A phenylalanine sits midway along an extended strand of our target, a fimbrial protein domain-containing protein from Enterobacterales. Our 67-residue minibinder runs a strand along each side of that strand, lays a helix over the ring, and pairs its first strand with the target's last.

The target sequence: MKPKQILLLSAAFIMTCSAHAVELTPTENLTATFTSTIEAGTCAAQIQNASGTPTSAINFNDVYKSELKQKSKIQPFKLVFSDCSGVKSAEITANPTAGACSGTGASGDSFANNGGTAAATAVELWRNAPDSGTQFSCVDRATPQTVTLTTVGTTLNMNARMVIAAGSTLSNVTSGNFIAPITFVIIYQ

The starting binder: NITHRRGKMPVTRTYTINLDPNESEEERERRVRRIIARRRREFEAELKELAKEYGPYTAPELTIEKN

The predicted pose of the binder on its target:
């Protein structure tokens, strides 16, 4: 045991509490609370075209009505994670930046045209192949997609597919341009 | 657009130390100091294990309250 001189000024702490002229209870106690926060790291994240070139836009160029009906207009792209530090995984959702989900009450899985002139058009986002992969649903953002992150980097192979807006028919589609700003929200764990 | 968010996990542990009215002030101070030191080591050990999976932790803060 160390000498009693180490016992010093903690007694002043106790004596301060004993200075109460009226004790509400005969038994005193101390509550010691330890707090800390654990904060995940991040990665660099980038959208790339299928060739691996960074891009801010995924261009479909010309899209024909038959391609909307057949769901045959598909553009592959990549979501690339690099320079990761202090992370194991990410949870990813896709949100319309300024627009809405397609369909009645904005309840569809596809992202509606926002600011473009082509009526009844929308885009789907898929991790891996459309239909067999995992869709980033516009409306269902409570179920994020999880990706395991490694220090050497992680790449998601993505596909965007032009479709007829939910609840619309091909006869509702008009010519014009298509613009769907989309934000990927990445929460690192 | 890409938005990045860092997961934050607060970790809090609270311990009650009963004071013995029959202890001298010197004995009480020694016992309280010993208990607090042990609990701090336990808390930091827990944080180090969590940090292996989740990320770095902030320096632990201690608050003591007499009841």
């Amino acid at each position: 045991m160390k000498p009693k001189q180490i016992l010093l000024l903690s007694a002043a702490f106790i004596m301060t509490c004993s200075a109460h002229a009226v004790e509400l209870t005969p038994t005193e106690n101390l509550t010691a609370t330890f707090t800390s926060t654990i904060e995940a790291g991040t990665c660099a994240a980038q959208i790339q075209n299928a060739s691996g070139t960074p891009t801010s836009a995924i261009n479909f160029n010309d899209v024909y009505k038959s391609e909307l009906k057949q769901k045959s207009k598909i553009q592959p792209f990549k979501l690339v994670f690099s320079d990761c530090s202090g992370v194991k995984s990410a949870e990813i959702t896709a949100n319309p930046t300024a627009g809405a989900c397609s369909g009645t009450g904005a309840s569809g899985d596809s992202f509606a045209n926002n600011g473009g002139t082509a009526a009844a058009t929308a885009v789907e986002l898929w991790r891996n192949a459309p239909d067999s992969g995992t869709q980033f649903s516009c409306v269902d953002r409570a179920t994020p997609q999880t990706v395991t992150l490694t220090t050497v980097g992680t790449t998601l192979n993505m596909n965007a597919r032009m479709v007829i807006a939910a609840g619309s028919t091909l006869s509702n589609v008009t010519s014009g341009n298509f613009i769907a700003p989309i934000t990927f929200v990445i929460i690192y764990q | 657009n890409i938005t990045h968010r860092r997961g934050k996990m607060p970790v809090t542990r609270t311990y009650t130390i009963n004071l013995d009215p029959n202890e001298s002030e010197e004995e009480r101070e020694r016992r309280v100091r010993r208990i607090i030191a042990r609990r701090r080591r336990e808390f930091e050990a827990e944080l180090k294990e969590l940090a292996k999976e989740y990320g770095p932790y902030t320096a632990p803060e201690l608050t003591i309250e007499k009841n």

Every structure here is a prediction, and every outcome is inferred from those predictions rather than measured. Each design is made from, and compared with, the best so far, which we call the template.

## Design 1: The first strand

T3K+H4E+R5K is predicted to boost binding. All three positions keep their backbone hydrogen bonds or side-chain link to the target's last strand, with binder E4 bonding to Y188 as the histidine did. Some packing on target A45, V185 and I186 is lost, so the contacts don't explain the gain, and no single swap can take credit. This becomes the template.

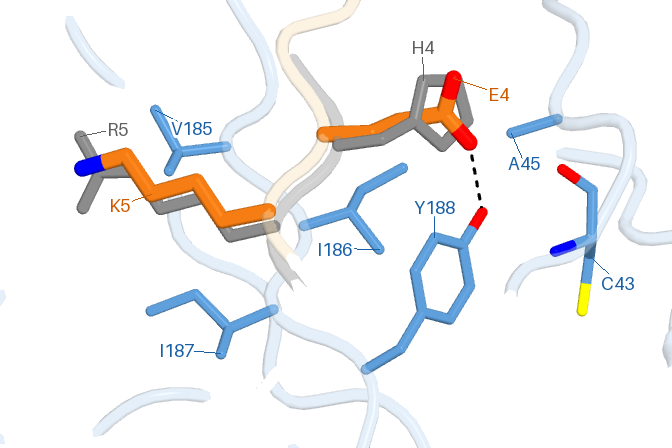
R5K and H4E beside target A45 and V185 to Y188, with old side chains gray, new ones orange and target residues blue. Dashes in these pictures mark polar contacts in a single prediction; a bond that most other predictions lack is treated as absent in the text.

## Design 2: Two strands and a loop

K3I+T58Q+E61L ranks about the same. Binder I3 gains packing on target T183, while Q58 trades threonine's side-chain hydrogen bonds for packing on target T37. Backbone pairing survives at all three positions, which may be what counts. We keep the template, as we do after any tie.

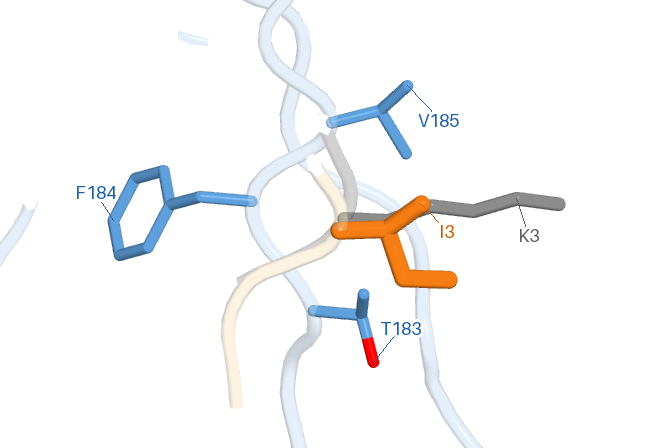
K3I beside target T183, F184 and V185.

## Design 3: After the second strand

L19M is predicted to be tolerated. The methionine in this binder loop still lies against target E28 and L30, but loses leucine's contact with N29 and its backbone bond to E28. That bond appears dispensable.

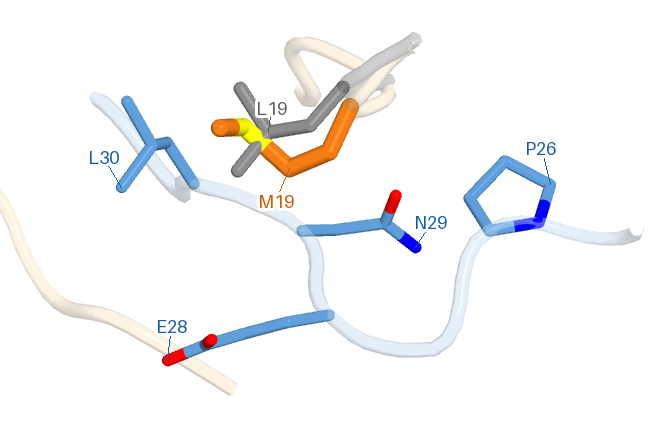
L19M near target E28, N29 and L30, with the old binder laid onto the new pose.

## Design 4: Both ends of the chain

N1D+E4Q+K66Q leaves computed binding about level. Binder position 1 loses its hydrogen bond to target T97, while Q66 gains one to target E28. Binder Q4 keeps the bond to target Y188 and adds packing on I186, suggesting that position 4 needs no negative charge.

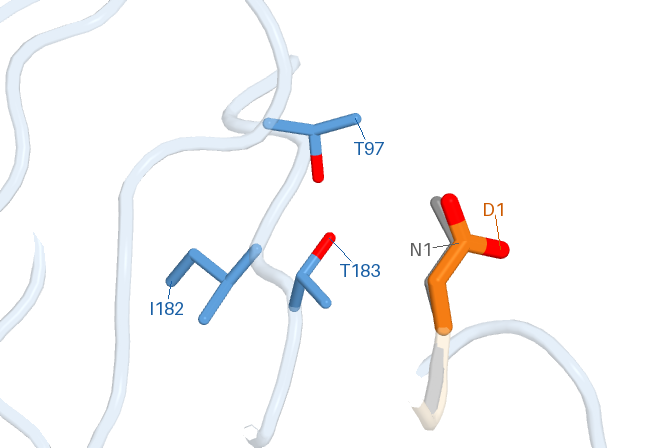
N1D beside target T97, I182 and T183.

## Design 5: The first strand and the helix

With N1F+E4D+R40E, computed binding goes down. Binder F1 rests against target T97 instead of hydrogen bonding to it, D4 still bonds to target Y188, and E40 still touches target F34, our central phenylalanine. The bulky terminal ring or the charge reversal in the helix could be responsible, but we cannot separate the swaps.

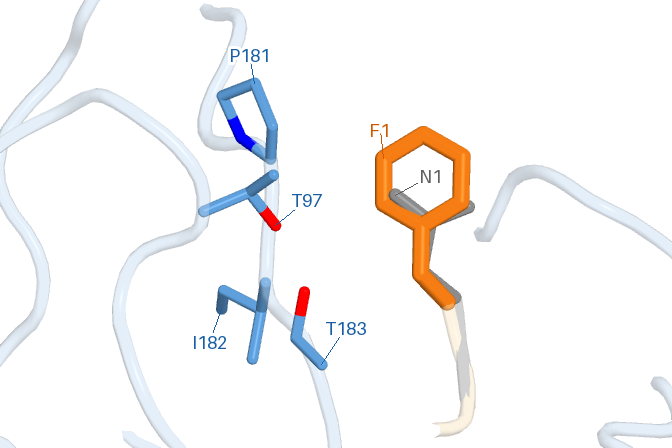
N1F beside target T97 and P181 to T183.

## Design 6: A helix leucine

L47S is predicted to be damaging. The binder's leucine covers target S36, whereas the small, polar serine only grazes I38. New contacts from the following binder loop to target I38 and E39 don't compensate. The helix probably needs nonpolar bulk here to sit snugly over the strand.

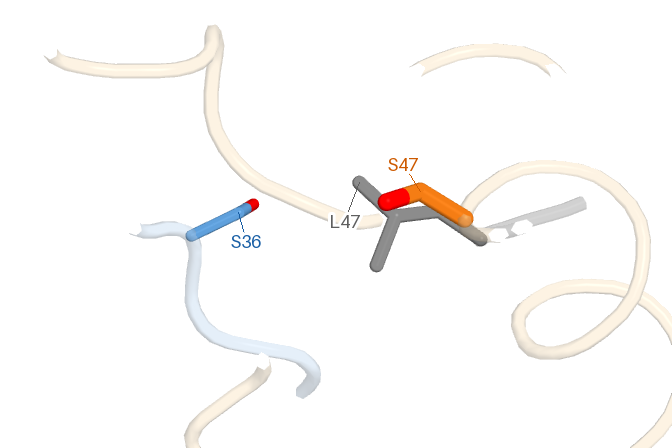
L47S beside target S36.

## Design 7: The helix and the third strand

V32W+E61R+L62F ranks worse. Binder W32 still meets target L30, R61 keeps its backbone pairing with target T35, and F62 retains target F34 but loses A32. Elsewhere, hydrogen bonds to target E28 and T33 disappear. The larger rings may crowd the interface, though no swap is tested alone.

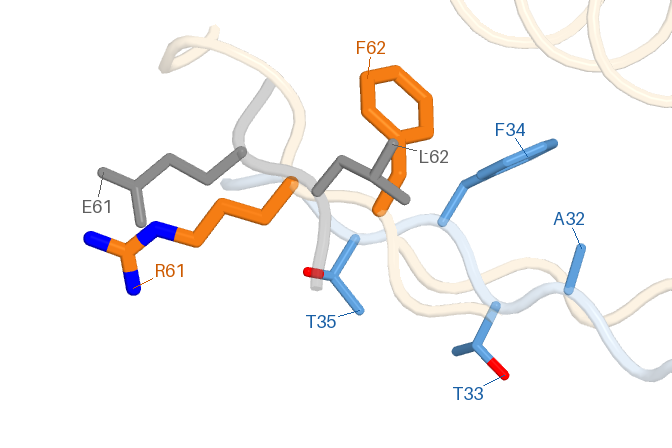
E61R and L62F along target A32 to T35.

## Design 8: Over the central ring

R40V is predicted to be harmless. Valine on the binder helix contacts target F34 as arginine does, although binder T14 loses its hydrogen bond to target T33. A positive charge seems unnecessary at position 40; a negative one, as in design 5, remains in doubt.

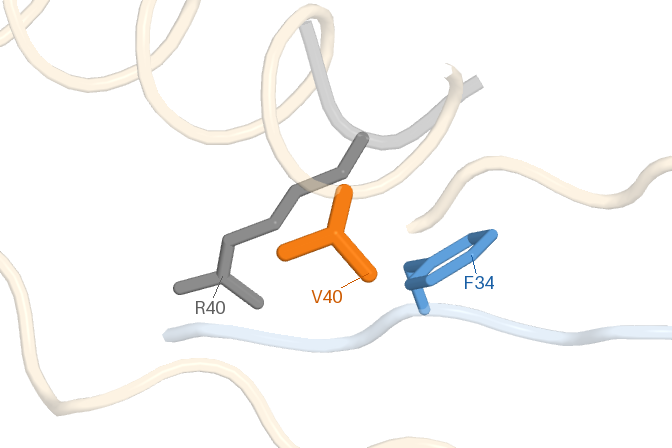
R40V beside target F34.

## Design 9: The helix end and its loop

Computed binding holds steady with L50I+P56S+P60R. Binder I50 keeps the packing on target I38, S56 keeps the backbone bond to target E39, and position 60 still only brushes target T35. Neither proline appears essential.

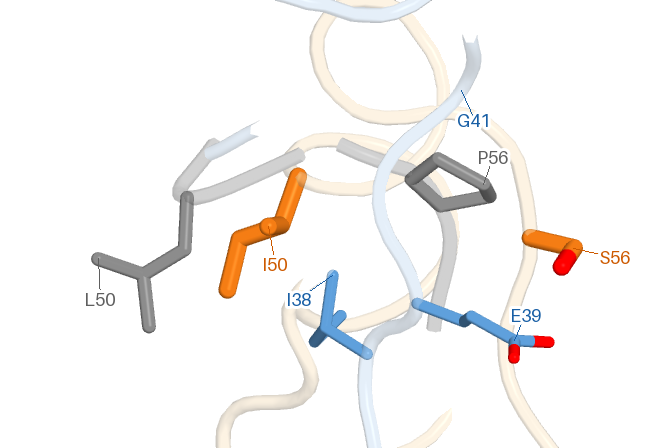
P56S and L50I near target I38, E39 and G41.

## Design 10: The first two strands

N1Q+K8T+M9R makes little difference to the ranking. Binder Q1 loses the hydrogen bond to target T97, and T8 touches target E39 as well as T37. Binder R9 gives up methionine's packing on target I38 but retains the backbone bond, which may be enough.

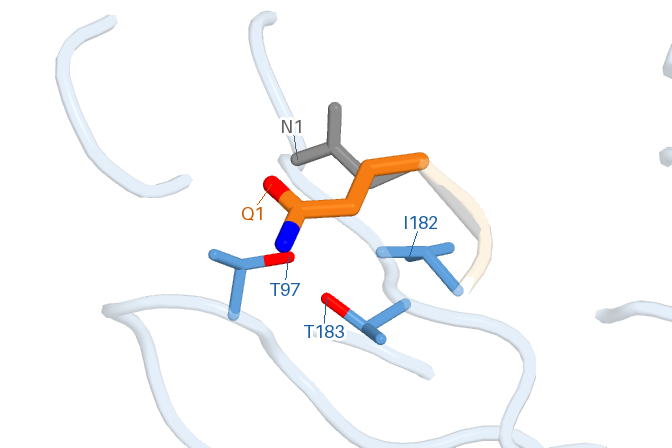
N1Q beside target T97, I182 and T183.

## Design 11: Both sides of the target strand

P10T+T58F+L62I is predicted to be tolerated. Binder position 10 remains marginal, and F58 replaces side-chain hydrogen bonds with packing on target T37. Binder I62 keeps target F34 but loses A32, so that same loss is unlikely to explain design 7 by itself.

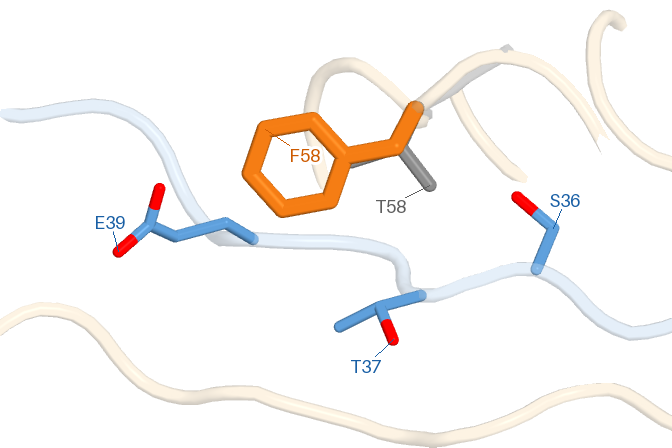
T58F beside target S36, T37 and E39.

## Design 12: A helix isoleucine

I36V ranks level with the template. Both side chains lie at the very edge of contact with target F34, so removing one carbon from the binder here presumably costs little.

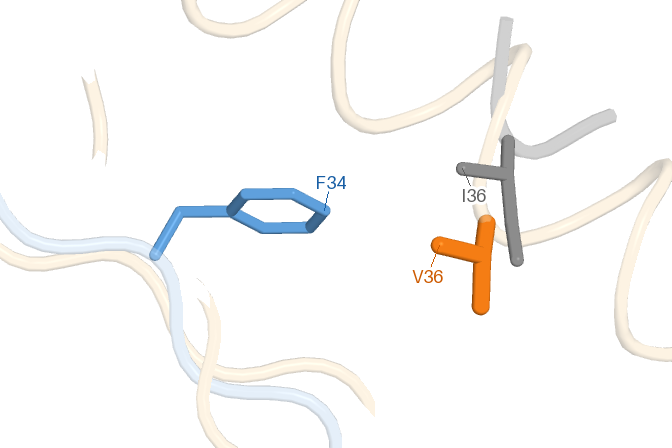
I36V beside target F34.

## Design 13: A loop tyrosine

Y54F is predicted to be harmless. The binder's tyrosine only skims target I38, E39, A40 and G86, while phenylalanine leans on K88. The hydroxyl seems to contribute little in this template.

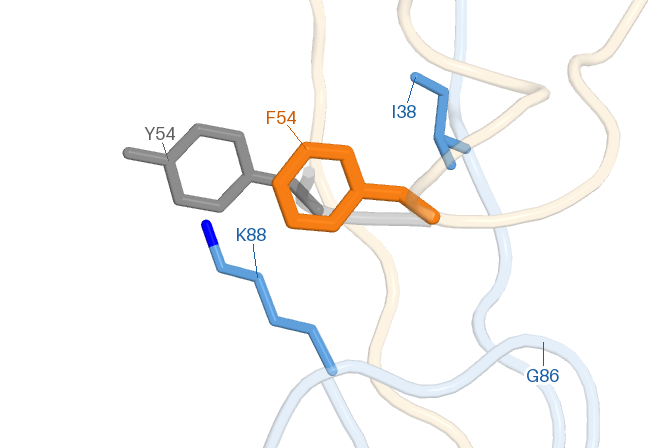
Y54F near target I38, G86 and K88.

## Design 14: One base for another

With K3R, computed binding is essentially unchanged. Either binder residue pairs with target F184 and I186 through its backbone, which likely explains the indifference to the side chain.

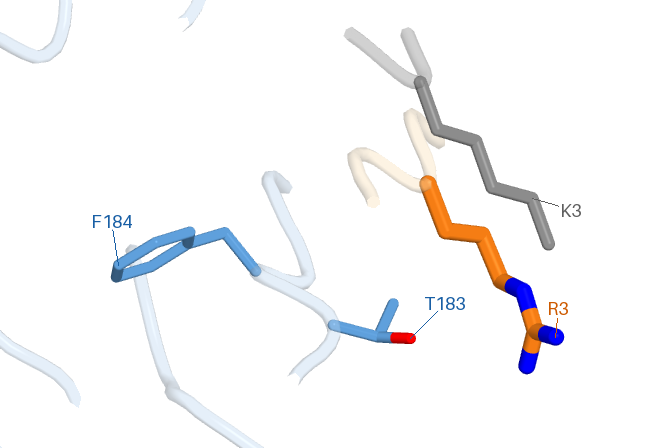
K3R near target T183 and F184, with the old binder laid onto the new pose.

## Design 15: Three scattered positions

T16H+P56F+K66E is predicted to be neutral. Binder H16 exchanges packing on target N29 for a hydrogen bond to T31. In the loop, F56 adds packing on target E39, and on the third strand E66 reaches target T27 while keeping L30. Extra contacts evidently need not improve a design.

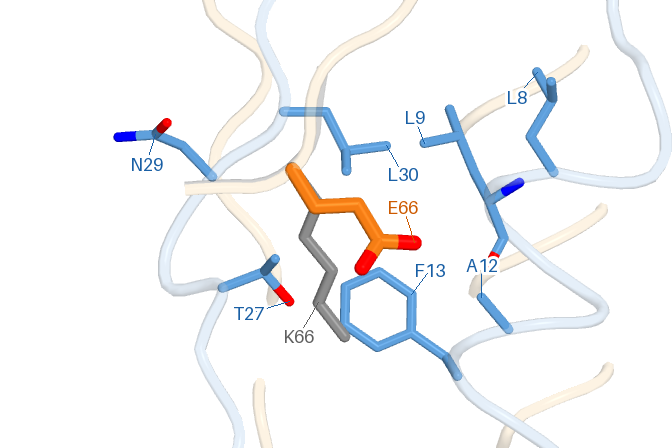
K66E near target T27, N29 and L30, with the old binder laid onto the new pose.

## Design 16: The middle of the second strand

R13H ranks about the same. Binder position 13 holds target F34 through a backbone hydrogen bond, which histidine supplies just as arginine does.

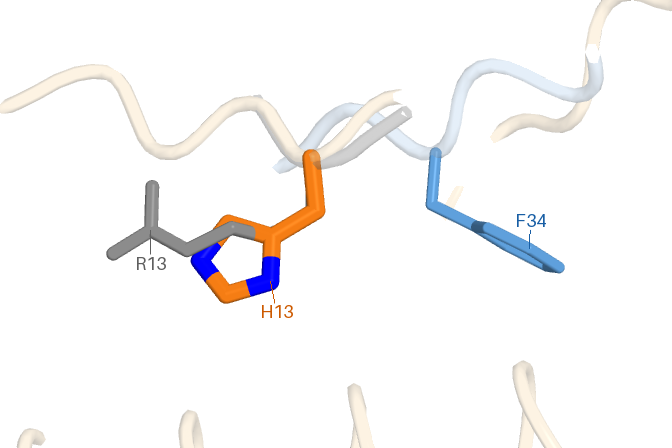
R13H beside target F34.

## Design 17: A helix glutamate

E53F is predicted to be advantageous. The template's glutamate hardly reaches target K88, whereas phenylalanine settles against G86, V87 and K88. A ring plausibly suits the exposed backbone at a glycine and the hydrocarbon stem of a lysine.

Nearby contacts shift too: binder M9 gains target A40 and Q189, and binder Y54 picks up target I38 as L50 lets it go. This single swap is carried forward into the template.

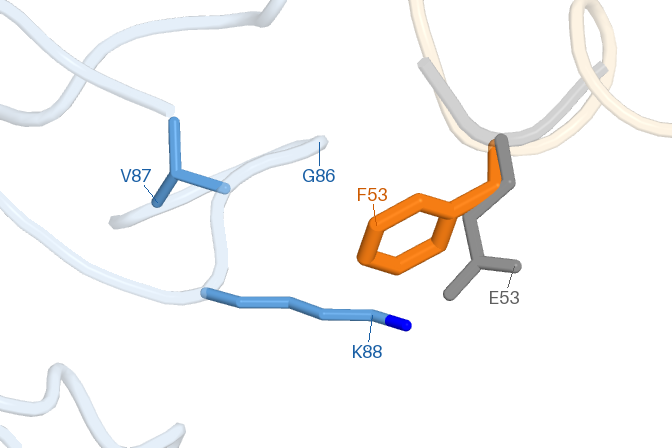
E53F beside target G86, V87 and K88, with the old binder laid onto the new pose.

## Design 18: The end of the first strand

R6S is predicted to diminish binding. The binder's arginine lies along target E39 and T42; serine instead hydrogen bonds to the backbone of A40 and G41. Binder K5 also loses its packing on target I187. Arginine's reach, and perhaps its positive charge beside acidic E39, seem worth more than the new bonds.

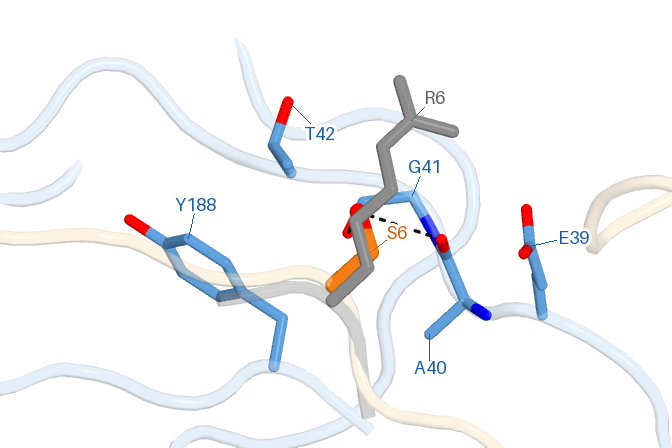
R6S near target E39 to T42 and Y188.

## What this target wants

The best overall is design 17, which carries T3K+H4E+R5K+E53F. It ranks far better than the start, and its interface is predicted with confidence.

Its sequence: NIKEKRGKMPVTRTYTINLDPNESEEERERRVRRIIARRRREFEAELKELAKFYGPYTAPELTIEKN

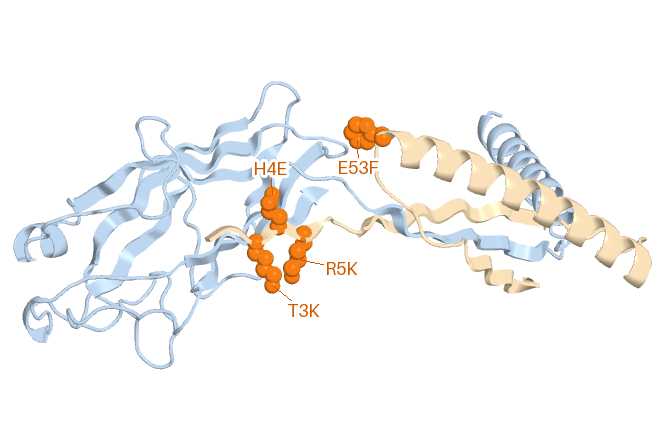
The whole final complex, with the target pale blue, the binder pale orange and side chains that differ from the start as orange spheres.

The predictions favor a binder built on backbone pairing. Its first strand follows target I182 to Y188, and its other two flank the strand bearing target F34. Positions that bond mainly through the backbone, such as binder 3, 13 and 56, accept different side chains, although K3, E4 and K5 are favored as a set over the starting trio. Binder Y15, F43 and L62 help cover the central ring.

The clearest side-chain preferences are for an aromatic ring at binder 53 against target G86 to K88, a nonpolar residue like leucine at 47 over target S36, and a long, basic residue like arginine at 6 beside target E39. The predictions argue against shrinking position 6 or 47 to serine. They also disfavor the combinations that put larger rings at 32 and 62, or a ring at 1 alongside an acid at 40, though the individual culprits there remain unknown.